Researcher: How does an antibody grip a site that mixes opposite charges with prolines, which have no backbone NH to donate? That is the problem on this Core-2/I-Branching enzyme from Ancylostoma.

The target sequence is: MCSTFAGYMRVGRESLARAPAKEVQQTEYVQKITKNRTKLISRDIDMSCEGLRSRILPPKELKPLKPFSVAYARIVYEGYEFIEDELRSGYHPQNFFCYSVDSKANDEFNRRIEALQKCFPNVLITKARFDINRFGLFMNHAYYECFKLLADKPGWGYLILMQVRLALQ

The starting Fv is: VH: EVQLQQSGPELVKPGASVKMSCKASGYTFTDYYMHWVKQKPGQGLEWIGYIDPDDGDTKYNEKFKGKATLTSDKSSSTAYMELSSLASEDSAVYYCARQTSRGSFDYWGQGTLVTVSA VL: NIMMTQSPSSLAVSAGEKVTMSCKSSQSVYSSLYKQNYLAWYQQKPGQSPKLLIYWASEQASGVPDRFTGSGSGTDFTLTISSVQAEDLAVYYCHQSVDGPTFGGGTKLEIK

Co-folded model of the target and the binder:
């Protein structure tokens, strides 16, 4: 699925329980980015739980999701502020948000993304790191690490495999 | 820089009504519930009710139905509470407070003192 | 209505001492949606409005000194001040917000 991946793939929870990692749909990781987005600048932002919750949590309580919630998996390695903004805009406490961190992520990115897991019980960060190249090598392994974290989490009925965040050239 | 600035003290006679204000700044007024809380001198805190400034929806403690009326004005970012048929037991400090999805009241106004003179 | 019972009603301690105060609810204050106890602690100094110290039973609000800690779950909750300072003279209130907000009666802390 070169450049045609629509930013997600939906997989039913029951299908994941029977499917081995190699049967998770492999998506071509490479998106050709020709836009001027090369300056993802890390800012000095408050990474304490109070700072994160103030920025990410909705202002008012949300209504319960019925009949089930959704889990998300995304492969990430840079652009923390974009990832946080995405989490904020789609946040629901019944949903799960799993980030599979590519081995290319630097120490600052790792520190920031891992802080989310500390402050939000529905945010999960993988421990295994894979180097996912432009041809999608190890992509299914990276998503499978999220499946393993999500397998014992209650309430979700679908897993959405989100498009991988790419370095901009 | 979130601030809730309440109107000044009121000295009123029994049977009268009073309307107090709570002006919000430093945040998007319609995104948060606004609560009102009563505190008699030397006593604890008692919840009155809330308003959702986005749609004007309200909920009251049963004890204050018919006593308190909550309104708001989006254009001025101001919440209002009117107390009717005032009696000596209505003498108190009245607070406005903002509620987050975490359930807590993270910012409070400075309070409005209402004194009902006999 | 969920009743909130605080104890003791007052206590006096010397600066530097550890203080523990209790809050009990008549029913669970757990929100199944956010999977958190909707239990908060407020500090009210003389002549001031309440200030949020703790939310979700154990999480410090912004700018709250580390000496203030909350603990507990279900119906039994505790606020602990590890080393009391002179400026901690206040009444402390617990508060549930899972079902129609209610406050405890308060615990008055005095510094000898």

Modeller: All structures and outcomes here are computed, and none has been confirmed by experiment. Numbering runs sequentially along each chain. The site spans a target helix bearing Glu50, Arg53 and Ser54, a loop from Leu57 to Pro64, and another from His92 to Gln94.

Researcher: After heavy D55N/T100V, does predicted binding go down?

Modeller: No, it goes up, and this candidate becomes the template. Heavy 55 makes no lasting target contact as Asp or Asn, and Val100, like Thr, only grazes target Pro59. Elsewhere, light Tyr34 gains a hydrogen bond to the target's Leu62 backbone, while heavy Ser101 loses packing against Pro58 and Glu61. The benefit may be indirect.

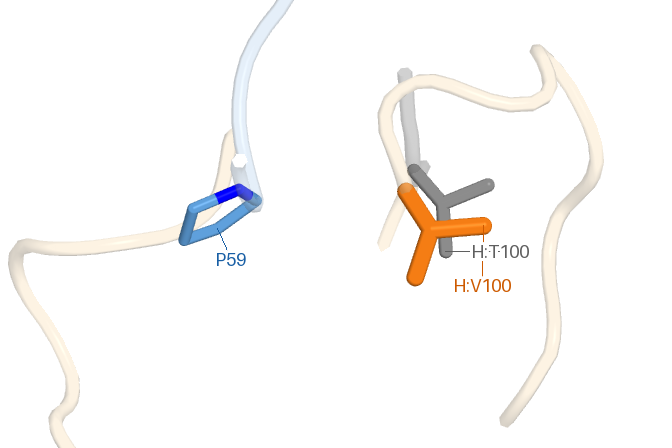
Heavy T100V beside Pro59, with the old side chain gray, the new one orange and target residues blue. The close-ups each come from a single predicted structure, whose polar contacts are dashed; the discussion ignores those that don't recur across predictions.

Researcher: Is heavy D52V/R102M an upgrade over the template?

Modeller: No, it is a large predicted downgrade, with no reliable placement of the antibody. Heavy Asp52 pairs with target Lys60, while heavy Arg102 pairs with Glu50, hydrogen-bonds to Ser54 and rests against Arg53 and Leu57. Val and Met cannot form those salt bridges, which probably explains the result.

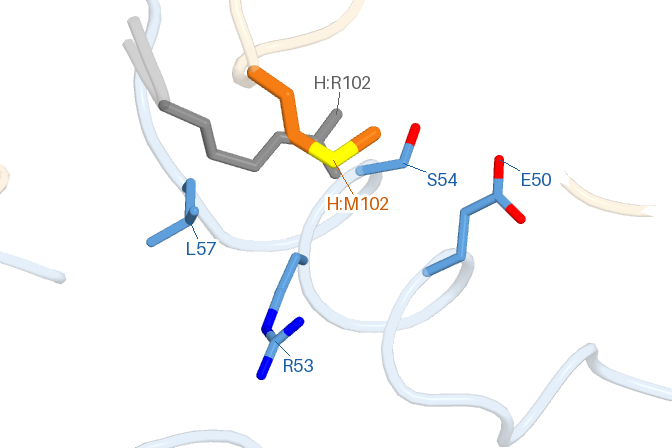
Heavy R102M with target Glu50, Arg53, Ser54 and Leu57.

Researcher: Is heavy Y33G/S101L a predicted gain, loss or neutral?

Modeller: A large loss, and the pose becomes uncertain. In the template, heavy Tyr33 lies against target Lys60, and heavy Ser101 hydrogen-bonds to the backbone at Pro58 and Pro59. Gly removes the ring, and Leu swaps a hydroxyl for bulk. Either could be responsible.

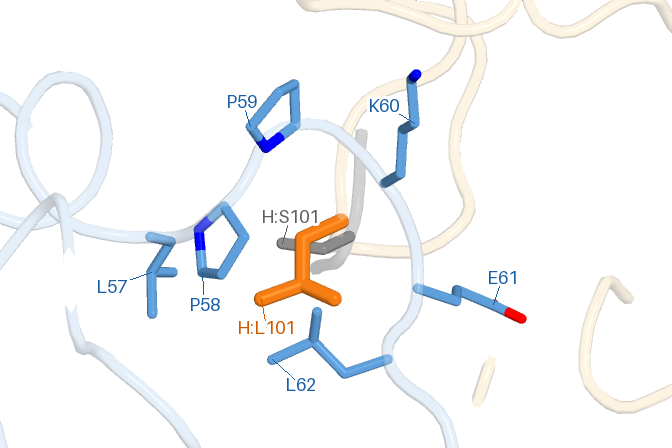
Heavy S101L with the target loop from Leu57 to Leu62.

Researcher: Does heavy S101Y with light Q60R weaken binding?

Modeller: Yes, predicted binding falls. Heavy Tyr101 spreads over target Arg53, Ser54, Leu57, Pro58 and Pro59 and keeps the backbone bond to Pro59, but loses the hydrogen bond to Pro58. Heavy Arg102 leaves Leu57, and light Arg60 gives up Gln's faint contact with Glu50. Broader packing may not repay a lost, well-placed hydrogen bond.

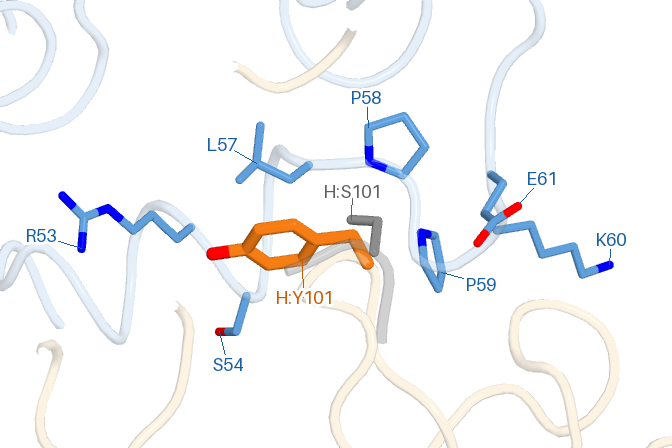
Heavy S101Y with target Arg53, Ser54 and Leu57 through Glu61.

Researcher: Does heavy Q99R with light E59D improve on the template?

Modeller: Yes, it is a predicted upgrade and becomes the template. Heavy Gln99 only skims target Pro59, whereas Arg forms a salt bridge with Glu61. The shorter light Asp59 keeps the salt bridge to Arg53 but not the packing, and heavy Ser101 regains contact with Pro58 and Glu61. The new charge pair is the likeliest cause, though it is not isolated.

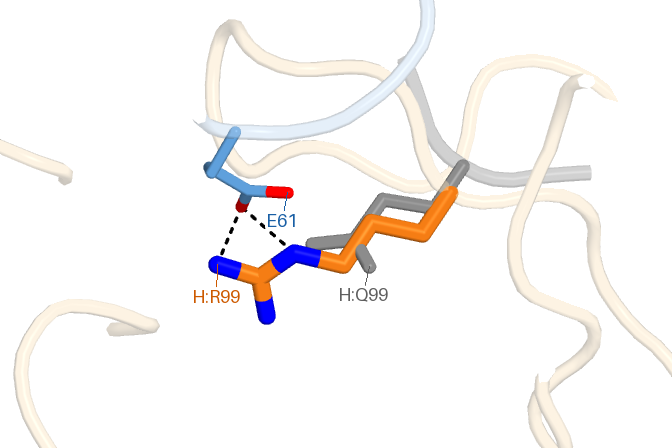
Heavy Q99R with target Glu61.

Researcher: How would you label heavy D54E with light S62Y?

Modeller: Neutral in the prediction, so the template stays. Either acid at heavy 54 just brushes target Lys60, and light Tyr62 touches Glu50 as Ser does. Both positions seem to have room for a larger side chain without profiting from it.

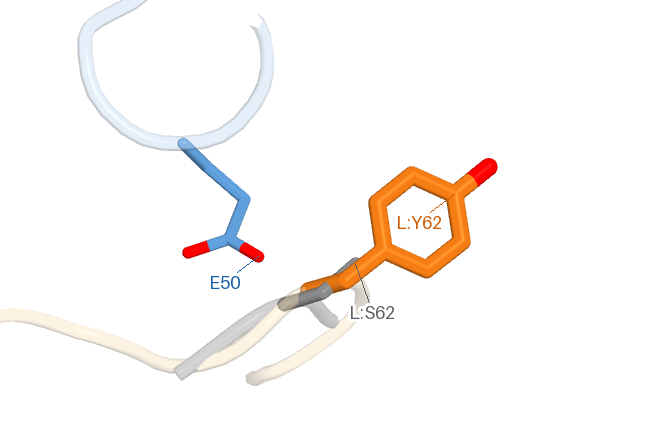
Light S62Y with target Glu50.

Researcher: Is binding lower after heavy Y33S/S101Y?

Modeller: Yes, it is predicted to fall sharply. Heavy Ser33 loses the ring's contact with target Lys60. Heavy Tyr101 lies along the target loop but again lacks the hydrogen bond to Pro58, and heavy Arg102 again leaves Leu57. That fits a preference for Ser at 101, although the loss of Tyr33 may matter too.

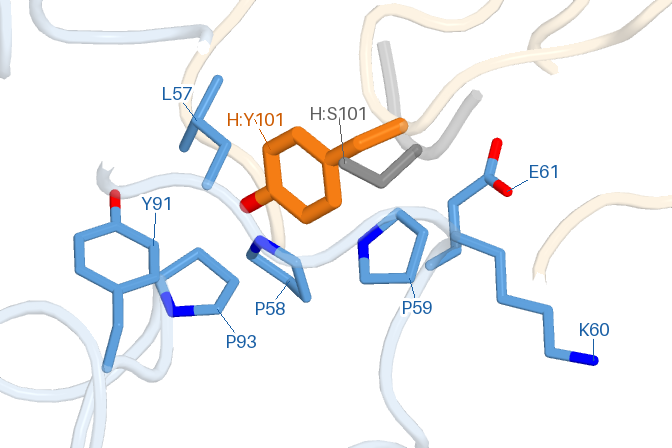
Heavy S101Y with target Leu57 through Glu61, Tyr91 and Pro93.

Researcher: Is heavy G103L with light Y34N a step up?

Modeller: No, it is a large predicted step down. Heavy Leu103 presses against target Glu61, which Gly hardly reaches, and heavy Ser101 loses contact there. Light Asn34 still touches Pro93 but lacks Tyr's packing against Glu61 and its hydrogen bond to the Leu62 backbone. Crowding, shorter reach or both could be at work.

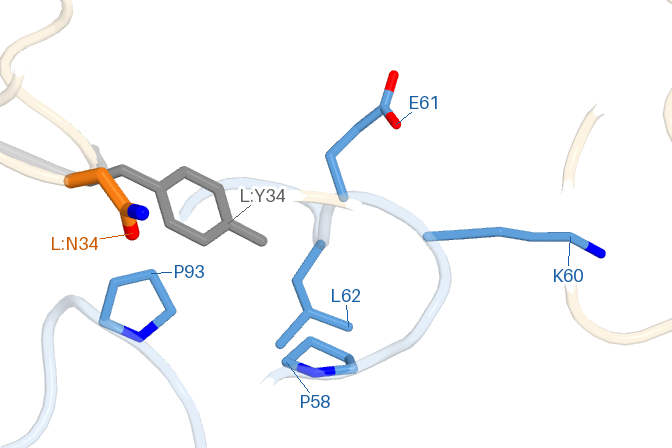
Light Y34N with target Pro58, Lys60, Glu61, Leu62 and Pro93.

Researcher: Gain, loss or neutral for heavy G103E with light Y38N?

Modeller: A predicted loss. Both positions lose their marginal contact with target Glu61. Light Lys35 gains a hydrogen bond to the Pro93 backbone, but heavy Ser101 stops packing against Pro58 and Lys60. Since Leu103 also accompanies a loss, this part of CDR-H3 may need Gly's small size or flexibility.

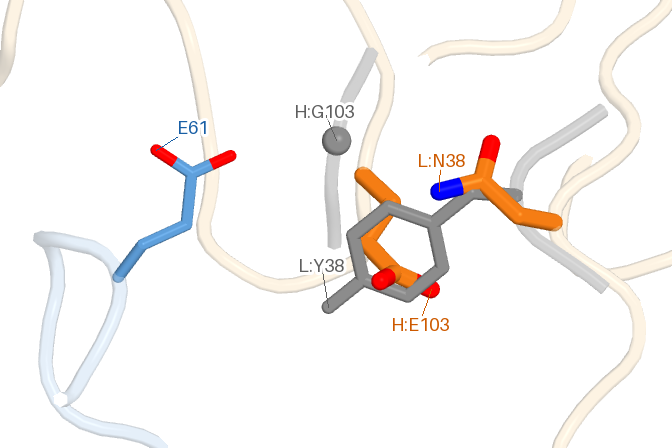
Heavy G103E and light Y38N with target Glu61.

Researcher: Does binding drop with heavy Y32K/R99L?

Modeller: Yes, steeply in the prediction, and no trustworthy pose emerges. Heavy Tyr32 offers target Pro59 an aromatic face, which Lys lacks, and heavy Leu99 cannot replace Arg's salt bridge to Glu61. Both losses plausibly contribute.

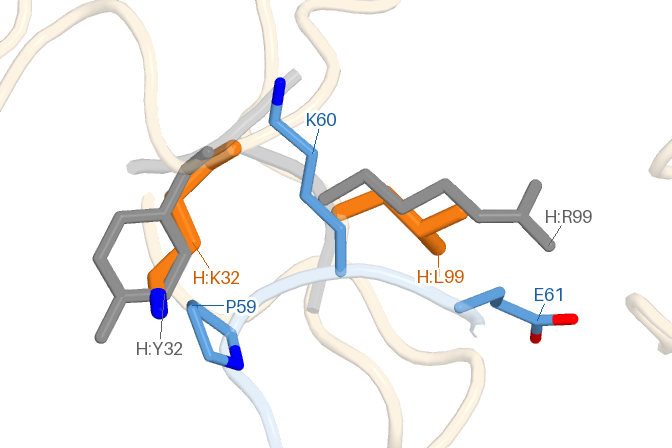
Heavy Y32K/R99L with target Pro59, Lys60 and Glu61.

Researcher: Is heavy V100I with light D59E an upgrade?

Modeller: No, it is a predicted sideways move, and the template stays. Heavy Ile100, like Val, only grazes target Pro59 and Glu61. Light Glu59 keeps the Arg53 salt bridge and restores packing there. Either acid seems to serve, which points toward heavy Arg99 as the source of the earlier gain.

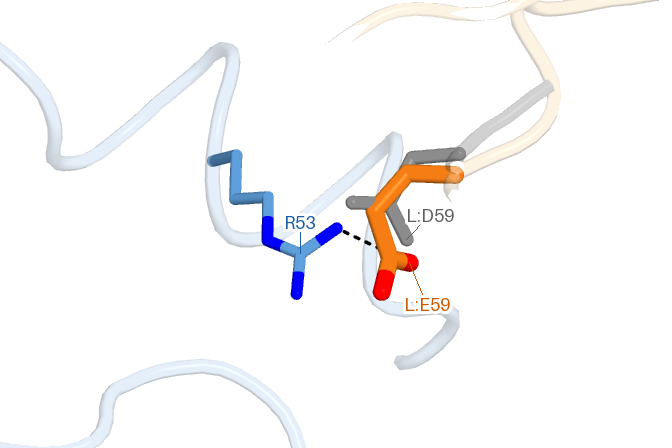
Light D59E with target Arg53.

Researcher: Which label fits heavy R99Y with light Y34F?

Modeller: A large predicted loss. Heavy Tyr99 touches and hydrogen-bonds to target Glu61, but offers no countercharge. Light Phe34 keeps Pro93, yet loses Glu61 and, lacking a hydroxyl, the bond to the Leu62 backbone. Heavy Asp31 and Ser101 also lose packing against Pro59 and Pro58, respectively. Aromatic surface alone seems insufficient here.

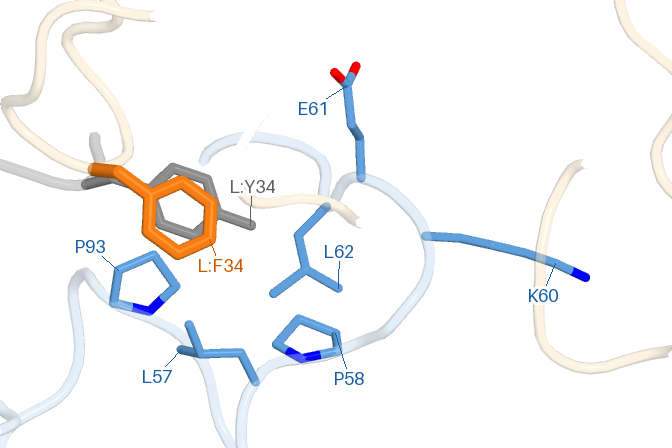
Light Y34F with target Leu57, Pro58, Lys60, Glu61, Leu62 and Pro93.

Researcher: After heavy Y32D with light S62K, does binding decline?

Modeller: Yes, it is predicted to. Heavy Asp32 only skims target Pro59 and Lys60, and heavy Ser101 loses packing against Pro58. Light Lys62 touches Glu50 without forming a salt bridge. Nearby opposite charges apparently do not make up for losing the ring against Pro59.

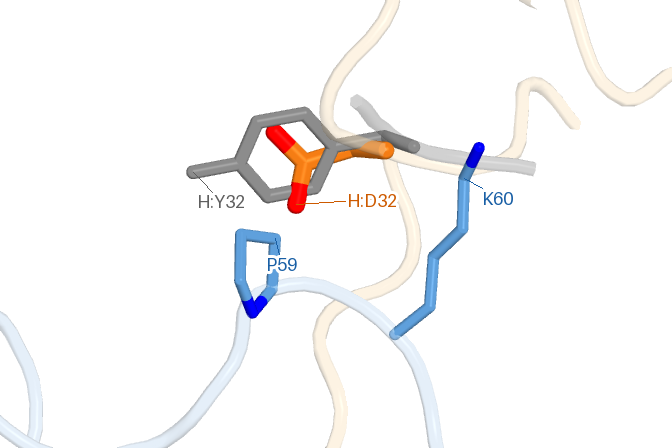
Heavy Y32D with target Pro59 and Lys60.

Researcher: Does light Y55F/S62T beat the template?

Modeller: No, it is a large predicted downgrade. Light Tyr55, a framework residue, hydrogen-bonds to target Glu50 and Arg53, whereas Phe scarcely touches them. Light Thr62 adds a hydrogen bond to Glu50, and heavy Ser101 loses packing against Pro58. Since light 62 appears to tolerate even Tyr, the missing hydroxyl at 55 is the likelier cause.

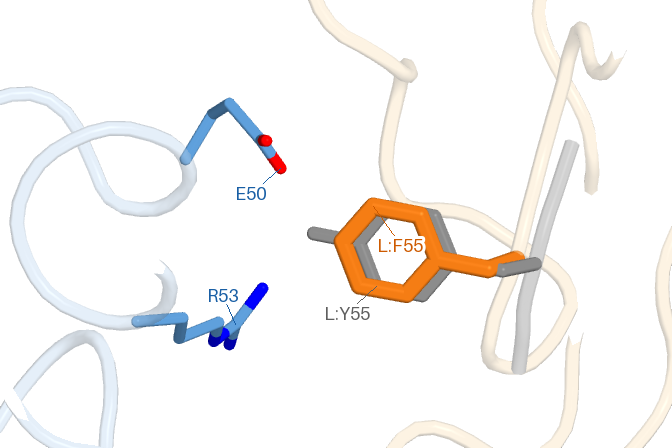
Light Y55F with target Glu50 and Arg53.

Researcher: Is heavy D57E with light S31N a gain, a loss or neutral?

Modeller: A predicted gain, and it becomes the template. Neither position contacts the target consistently, before or after. Light Leu33 now also reaches target Pro64 and His92, perhaps through a shift in CDR-L1, but the contacts do not show which edit is responsible.

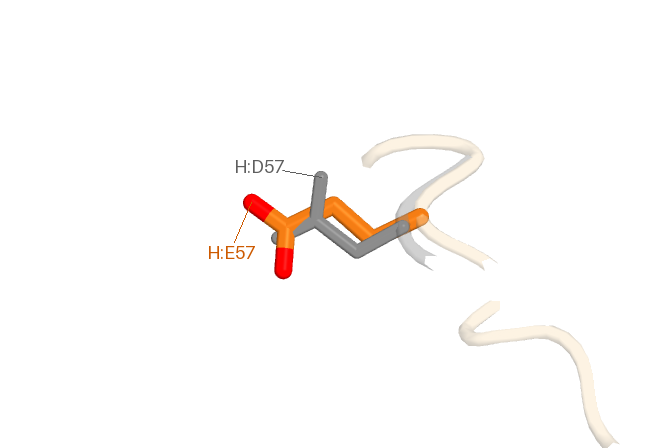
Heavy D57E, with no target residue close enough to be drawn.

Researcher: Which design is best overall?

Modeller: That one, carrying heavy D55N/D57E/Q99R/T100V and light S31N/E59D. It is predicted to bind far better than the start, with a confidently modelled interface.

Its sequence is: VH: EVQLQQSGPELVKPGASVKMSCKASGYTFTDYYMHWVKQKPGQGLEWIGYIDPDNGETKYNEKFKGKATLTSDKSSSTAYMELSSLASEDSAVYYCARRVSRGSFDYWGQGTLVTVSA VL: NIMMTQSPSSLAVSAGEKVTMSCKSSQSVYNSLYKQNYLAWYQQKPGQSPKLLIYWASDQASGVPDRFTGSGSGTDFTLTISSVQAEDLAVYYCHQSVDGPTFGGGTKLEIK

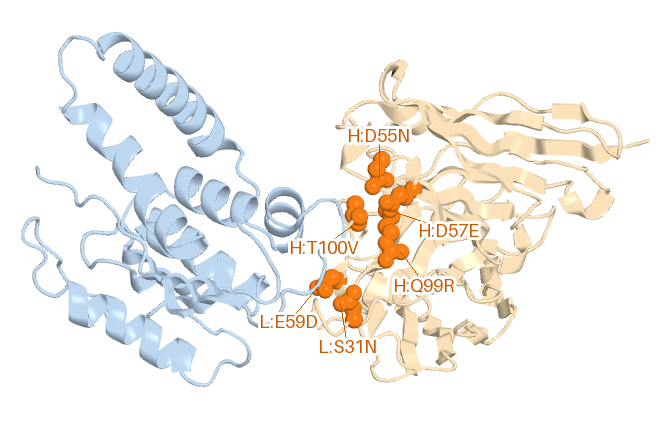
The final complex, with the target pale blue, the binder pale orange and side chains that differ from the start as orange spheres.

Researcher: What does this target want from a binder?

Modeller: The predictions favor well-placed countercharges: heavy Asp52 for target Lys60, heavy Arg99 for Glu61, heavy Arg102 for Glu50, and Asp or Glu at light 59 for Arg53. They favor hydroxyls at heavy Ser101 and light Tyr34 for the target's loop backbone, and at light Tyr55 for Glu50 and Arg53. Packing comes from heavy Tyr32 against Pro59, heavy Tyr33 against Lys60, light Trp56 against Arg53 and Leu57, and light Leu33 against Pro64 and His92 through Gln94.

The edits come in pairs, so single-position preferences remain inferences. Still, the predictions argue against removing those charges, hydroxyls or rings, and against adding bulk at heavy 101 or 103.